# Reviewing a nanobody interface on a ParB/Sulfiredoxin domain

The site on this ParB/Sulfiredoxin domain-containing protein from Burkholderiales posed a mixed chemical problem. Its strands exposed leucine, isoleucine and valine side chains close to charged groups and loops rich in polar backbone atoms. A binder had to cover the greasy surface without stranding its polar neighbors.

Target sequence: MREERLDPLLVQLVAQGATLEESHRDGRRYTLIAGHQRLPISAVLGVKLEREGHIRPLCRLSSKTLWVASN

Starting nanobody (VHH) sequence: QVQLVESGGGLVQAGGSLRLSCAASGSIAGAAFIGWYRQAPGKQRELVAAIFQDGSTSYADSVKGRFTLSRDNAKNTVYLQMNSLKPEDTAVYYCNVYKGREYWGQGTQVTVSS

Co-folded model of the target and the binder:
Amino acid sequence: MREERLDPLLVQLVAQGATLEESHRDGRRYTLIAGHQRLPISAVLGVKLEREGHIRPLCRLSSKTLWVASN
Amino acid sequence: QVQLVESGGGLVQAGGSLRLSCAASGSIAGAAFIGWYRQAPGKQRELVAAIFQDGSTSYADSVKGRFTLSRDNAKNTVYLQMNSLKPEDTAVYYCNVYKGREYWGQGTQVTVSS
């Protein structure tokens, strides 16, 4: 499998206020949250967003972490 | 822009109850996060209770069973019902909302005397 690339549109959505919910219960699943919409995001992309400095933790709980744009 | 105003804090004896309110000036429907934090003197701010975008809630272990988070969509207001208060609950309580960006209220002081 080829490495997933960060879509510039995903980075832009996060910068404009979309958030990522990381579930710890279901094998580290990420969900993009934009208003009322929820869209599953691969764990590879979630990790890349963090590694490349696009997101920071807003809150960390045992069952989940909510990630928001890095300022 | 959303403005958040907390109210309902005050001085109460241990074992007592208080209800905090957080009134939002703009819509918080669809917010990724709505919650209450508290900060005691000399300590870091800590999460007390939260509602997530899917409606699920979470509570700090130290308040579970004593505090209840709720919302009134018609009034665009979030409540924190605090029962069986203890001196260690003494703190400034802050309302926090993330919708597009992060919003904080000014805080309301809760003081629990022994």
């Amino acid at each position: 499998m080829r490495e997933e690339r960060l879509d510039p549109l995903l980075v832009q959505l996060v910068a404009q206020g979309a958030t990522l919910e990381e579930s710890h219960r279901d094998g580290r699943r990420y969900t993009l949250i934009a208003g009322h919409q929820r869209l599953p995001i691969s764990a590879v992309l979630g990790v890349k967003l963090e590694r490349e400095g696009h997101i920071r933790p807003l809150c960390r709980l045992s069952s989940k972490t909510l990630w928001v744009a890095s300022n | 822009q959303v403005q958040l105003v907390e109210s309902g804090g005050g001085l109460v004896q241990a074992g007592g109850s208080l209800r905090l309110s957080c009134a939002a000036s703009g819509s918080i429907a669809g917010a990724a996060f709505i919650g209450w934090y508290r900060q005691a003197p000399g300590k870091q701010r800590e999460l007390v209770a939260a509602i997530f975008q899917d409606g699920s809630t979470s509570y700090a272990d130290s308040v579970k069973g004593r505090f209840t988070l709720s919302r009134d969509n018609a009034k665009n207001t979030v409540y924190l019902q605090m029962n069986s208060l203890k001196p260690e609950d003494t703190a400034v309580y802050y309302c926090n909302v993330y919708k597009g960006r992060e919003y904080w209220g000014q805080g309301t002081q809760v003081t629990v005397s022994s």

Residues are numbered sequentially along each chain, without an antibody numbering scheme. All structures, and all verdicts on whether binding rose, fell or held steady, came from computation and not from measurement. Each candidate was built on the incumbent, the best design up to that point, and compared with it. Substitutions always refer to the binder.

## 1. F52H/Q53Y

In the binder's CDR2, F52 rested against target C59, L61 and K64. Q53 lay along target I33 and R38, hydrogen bonding to R38 and to the backbone of G35 and H36. Replacing both sent computed binding far down, and the starting design stayed. The complex could not be modelled reliably. A more polar ring at 52 or the loss of the glutamine amide could have been responsible, but the pair did not separate them.

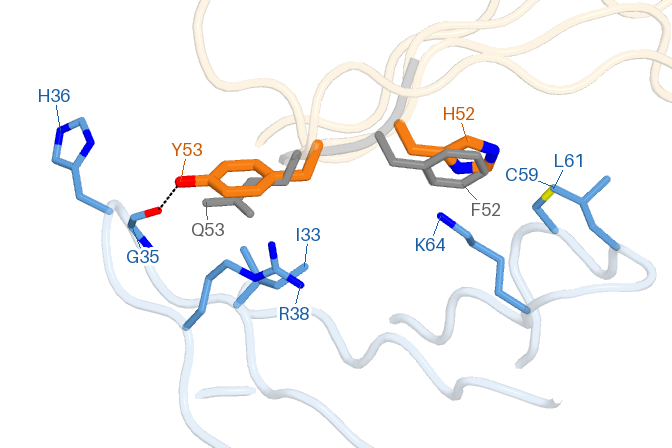
F52H/Q53Y beside target I33, G35, H36, R38, C59, L61 and K64, with old side chains gray, new ones orange and target residues blue. Here and below, any dashes link polar atoms that lie close in one sampled model; the text follows the consensus of the predictions, so the two can differ.

## 2. S58E

Binder S58, in CDR2, only grazed target L61. The glutamate variant was a better predicted binder and became the incumbent. E58 lay against target L61 and hydrogen bonded to S63. Its extra length probably let the methylenes cover the leucine while the carboxylate reached the serine loop.

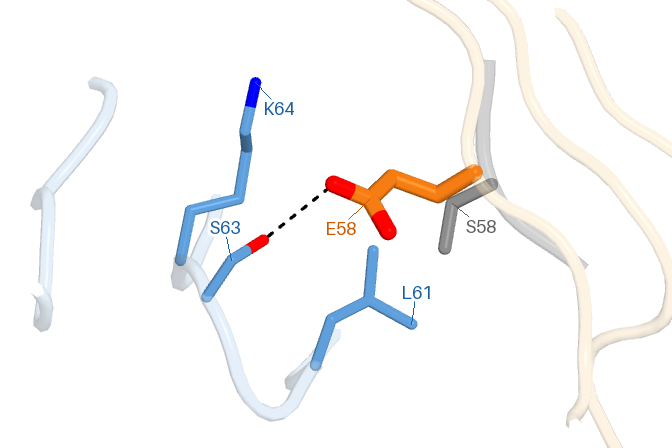
S58E with target L61, S63 and K64.

## 3. F52L

The incumbent's F52 touched target C59, L61, K64 and L66. With leucine there, computed binding was essentially unchanged, and phenylalanine was retained. L52 kept only the L61 and K64 contacts. Binder E58 gained a hydrogen bond to target S62, while binder S56 lost its bond to target K64 and binder E102 left target L58. A smaller hydrophobe apparently sufficed, with no need for an aromatic ring.

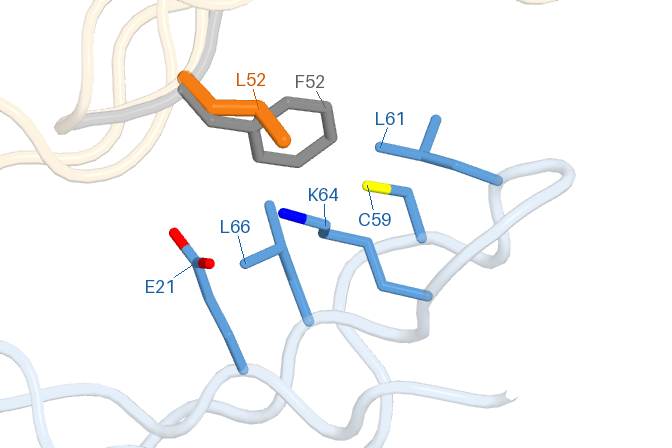
F52L with target E21, C59, L61, K64 and L66.

## 4. A32Y

Binder A32, in CDR1, set its methyl group against target T19. Tyrosine was predicted to impair binding and was not kept. Y32 reached target A18, T19 and I33 and hydrogen bonded to the G35 backbone. However, binder Q53 no longer lay against target R38, binder S56 lost its bond to target K64, and binder D54 drew away from the like charge of target E21. The ring may have won its contacts by displacing CDR2.

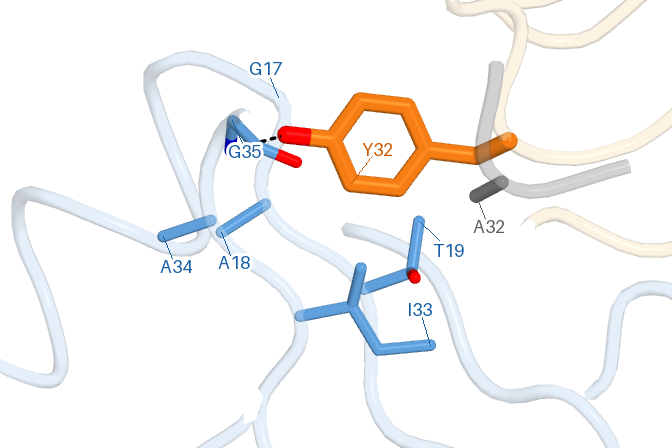
A32Y with target G17, A18, T19, I33, A34 and G35.

## 5. E102R

In CDR3, binder E102 formed a salt bridge with target R56 and touched target L58. The charge reversal was inferior by the score, so glutamate stayed. R102 kept the L58 contact but put a positive charge near R56. Turning attraction into repulsion probably outweighed a new salt bridge between binder D54 and target K64.

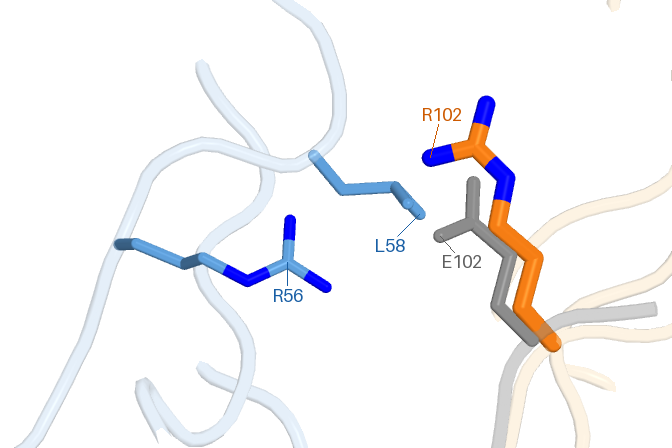
E102R with target R56 and L58.

## 6. Y98D

The ring of binder Y98, in CDR3, spanned target T19, L58 and V68. Aspartate made a far poorer predicted binder and was discarded. No dependable binding geometry emerged. A short, charged side chain would probably leave this largely nonpolar patch uncovered, and would be costly to strip of water.

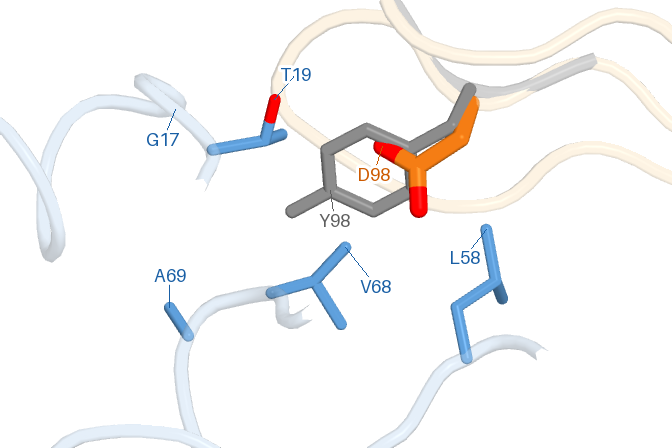
Y98D, laid onto the earlier design's pose, with target G17, T19, L58, V68 and A69.

## 7. Q53W

Binder Q53 sat against target I33 and R38, with hydrogen bonds to R38 and the G35 and H36 backbone. Computed binding fell steeply with tryptophan, leaving the incumbent in place. The nanobody's position on the target became uncertain. An indole cannot reproduce an amide's combination of donor and acceptor, and may also have been too bulky.

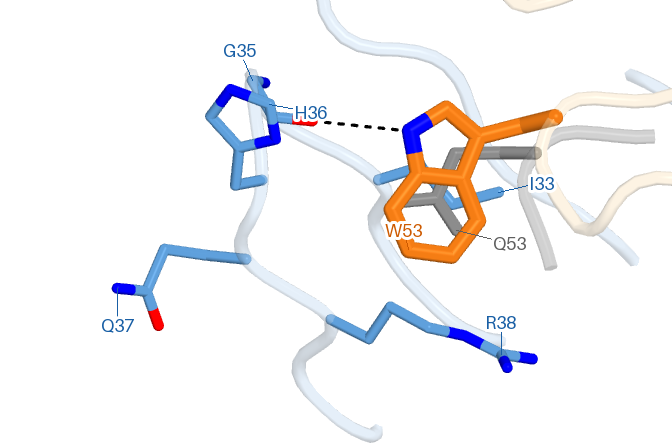
Q53W with target I33, G35, H36, Q37 and R38.

## 8. D54T

Binder D54, in CDR2, touched target R38 and lay near the like charge of target E21. Threonine was predicted to impair binding severely and was rejected. Without a trustworthy model of the complex, the cause remained unclear. Aspartate may have complemented R38 or supported the CDR2 turn, benefits that could exceed any repulsion from E21.

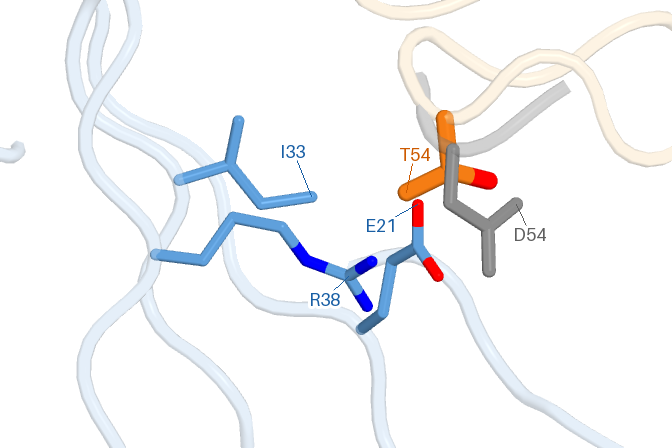
D54T with target E21, I33 and R38.

## 9. G100R

Binder G100, in CDR3, made only marginal contact with target Q16 and G17. Computed binding went up with arginine, and this candidate became the incumbent. R100 also merely brushed those residues, so the contacts did not explain the gain. One possibility was that replacing glycine restrained the loop.

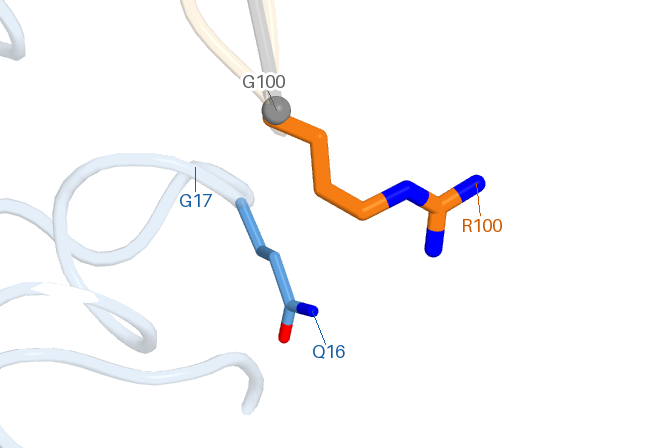
G100R with target Q16 and G17.

## 10. G30H/F52W

Binder G30, in CDR1, scarcely reached target G35 and H36, while binder F52 covered target C59, L61, K64 and L66. The pair was predicted to improve binding, and both substitutions were carried forward. H30 settled against target G35 and H36, and W52 held C59, L61 and K64.

Elsewhere, binder L47 gained contact with target C59, binder D54 left target R38 and formed a salt bridge with K64, and binder E58 bonded to the target S62 backbone. Binder F33 lost target L58, and binder S56 lost its bond to target K64. Added coverage plausibly helped, but neither substitution could be credited alone.

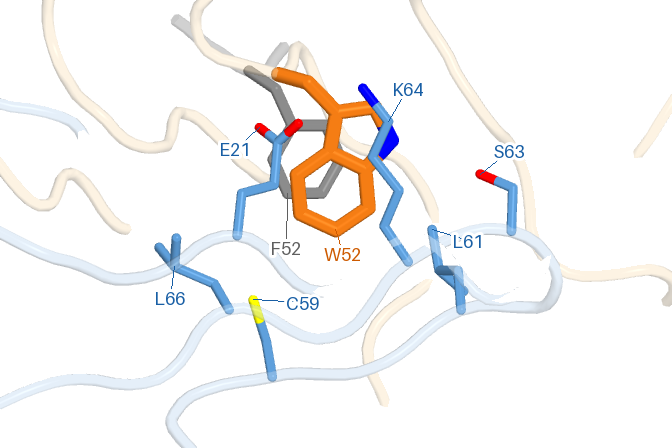
F52W with target E21, C59, L61, S63, K64 and L66.

## 11. Y98G

Binder Y98 still covered target T19, L58 and V68. Removing its side chain sent computed binding sharply down, and tyrosine stayed. The modelled complex was too uncertain to interpret. Since glycine introduced no charge yet fared badly like aspartate, losing the ring's coverage was the likely common cause.

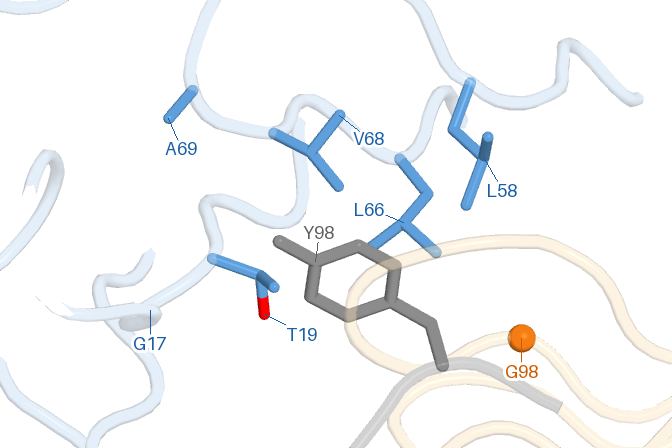
Y98G with target G17, T19, L58, L66, V68 and A69.

## 12. A32F/E102K

Binder A32 touched target T19, while binder E102 by now only skimmed target L58, its salt bridge to target R56 absent from the model. This candidate was greatly inferior by the score, and neither substitution was kept. It yielded no reliable pose. Crowding at 32 and positive charge at 102 both echoed earlier setbacks, though their shares could not be separated.

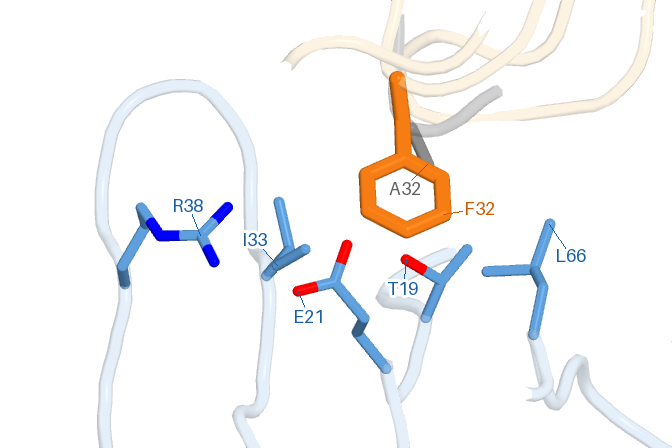
A32F with target T19, E21, I33, R38 and L66.

## 13. W52N

Binder W52 lay across target C59, L61 and K64. Asparagine gave a much poorer predicted binder, so tryptophan remained. No convincing arrangement of the two chains was found. Given that leucine had matched phenylalanine here, the likely problem was polarity and lost nonpolar surface more than the missing ring.

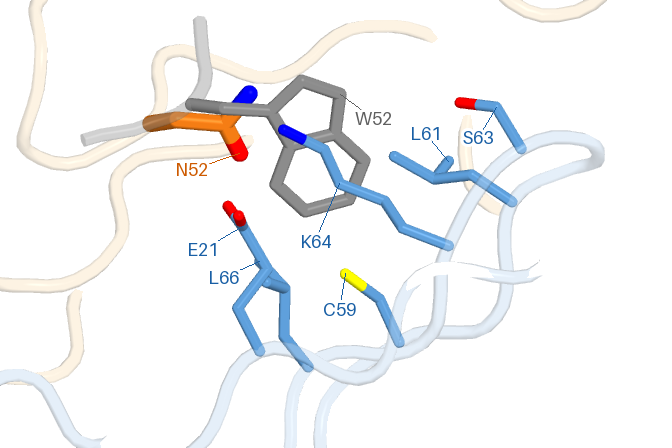
W52N with target E21, C59, L61, S63, K64 and L66.

## 14. R100Y

In the incumbent's model, binder R100 now hydrogen bonded to the backbone of target Q16. Tyrosine left computed binding about level, and arginine was retained. Y100 gave up that bond and leaned on target G17. Neither the positive charge nor the bond seemed essential, consistent with the earlier gain having come from replacing glycine.

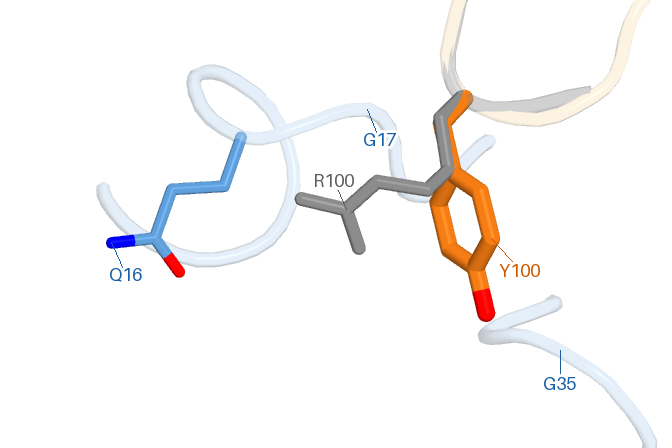
R100Y with target Q16, G17 and G35.

## 15. Q53P

Binder Q53 lay against target I33 and R38, hydrogen bonding to R38 and the G35 backbone. With proline, computed binding dropped a long way, and glutamine stayed. P53 touched target E21, I33 and L66 and bonded to R38 through its backbone, but the link to G35 was gone. Binder H30 also left target G35, while gaining a hydrogen bond to H36. As with tryptophan, losing the amide probably mattered, and proline may additionally have strained the loop.

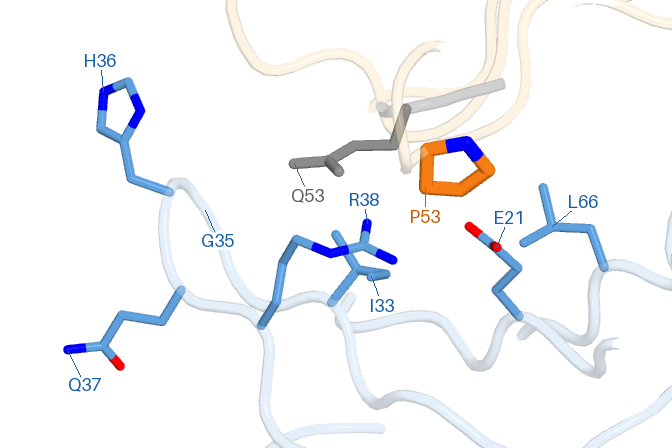
Q53P with target E21, I33, G35, H36, Q37, R38 and L66.

## 16. E58Y

Binder E58 touched target L61 and S63 and hydrogen bonded to the S63 side chain and the S62 and S63 backbone. Tyrosine was predicted to impair binding and was not adopted. Y58 kept only the L61 contact. Binder L47 lost target C59 and L61, and binder W52 lost C59. New contacts, from binder F33, W52 and D54 to target L58, E21 and R38 respectively, apparently did not compensate. Like the original serine, tyrosine lacked glutamate's hydrogen bonds to the loop, which probably explained the preference.

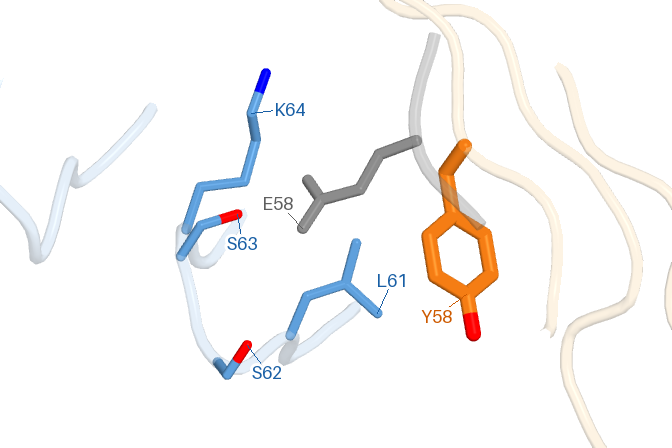
E58Y with target L61, S62, S63 and K64.

## The resulting design

The best design was candidate 10, carrying G30H/F52W/S58E/G100R relative to the start. It was a far better predicted binder than the starting nanobody, and its interface was modelled with confidence.

Final sequence: QVQLVESGGGLVQAGGSLRLSCAASGSIAHAAFIGWYRQAPGKQRELVAAIWQDGSTEYADSVKGRFTLSRDNAKNTVYLQMNSLKPEDTAVYYCNVYKRREYWGQGTQVTVSS

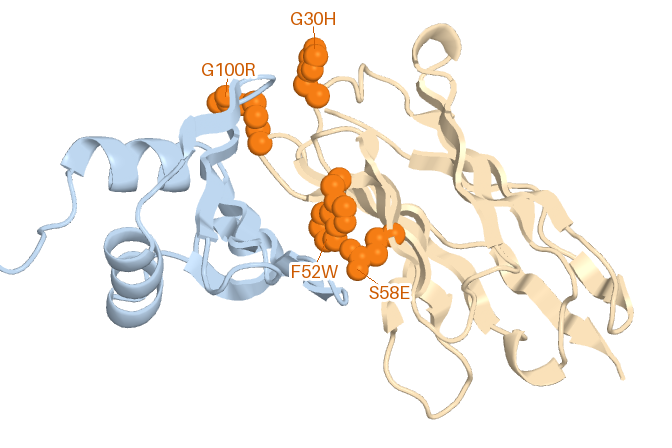
The whole final complex, with the target pale blue, the binder pale orange and side chains that differ from the start shown as orange spheres.

## What the predictions favor at this site

The predictions favored nonpolar cover over the strands. Binder Y98 spanned target T19, L58 and V68, and both replacements that removed its ring were very costly. Binder position 52 needed a sizeable hydrophobe against target L61 and K64: leucine matched phenylalanine, and tryptophan featured in the best design. Binder F33 and framework L47 extended this cover over target C59, L61 and L66, but were never varied.

Around that core, the models preferred particular polar groups: binder Q53 for target R38 and the G35 backbone, and binder E58 for the target S62–S63 loop. Binder D54, finally paired with target K64, was worth keeping despite its proximity to target E21. At the rim, arginine beat glycine at binder position 100 and tyrosine served about equally, while the benefit of binder H30 was never isolated.

The predictions argued against aromatic bulk at binder position 32, a small polar residue at 52, tryptophan or proline at 53, threonine at 54, tyrosine at 58, and positive charge at 102 near target R56. Extra contacts did not reliably improve computed binding when they came at the expense of existing ones.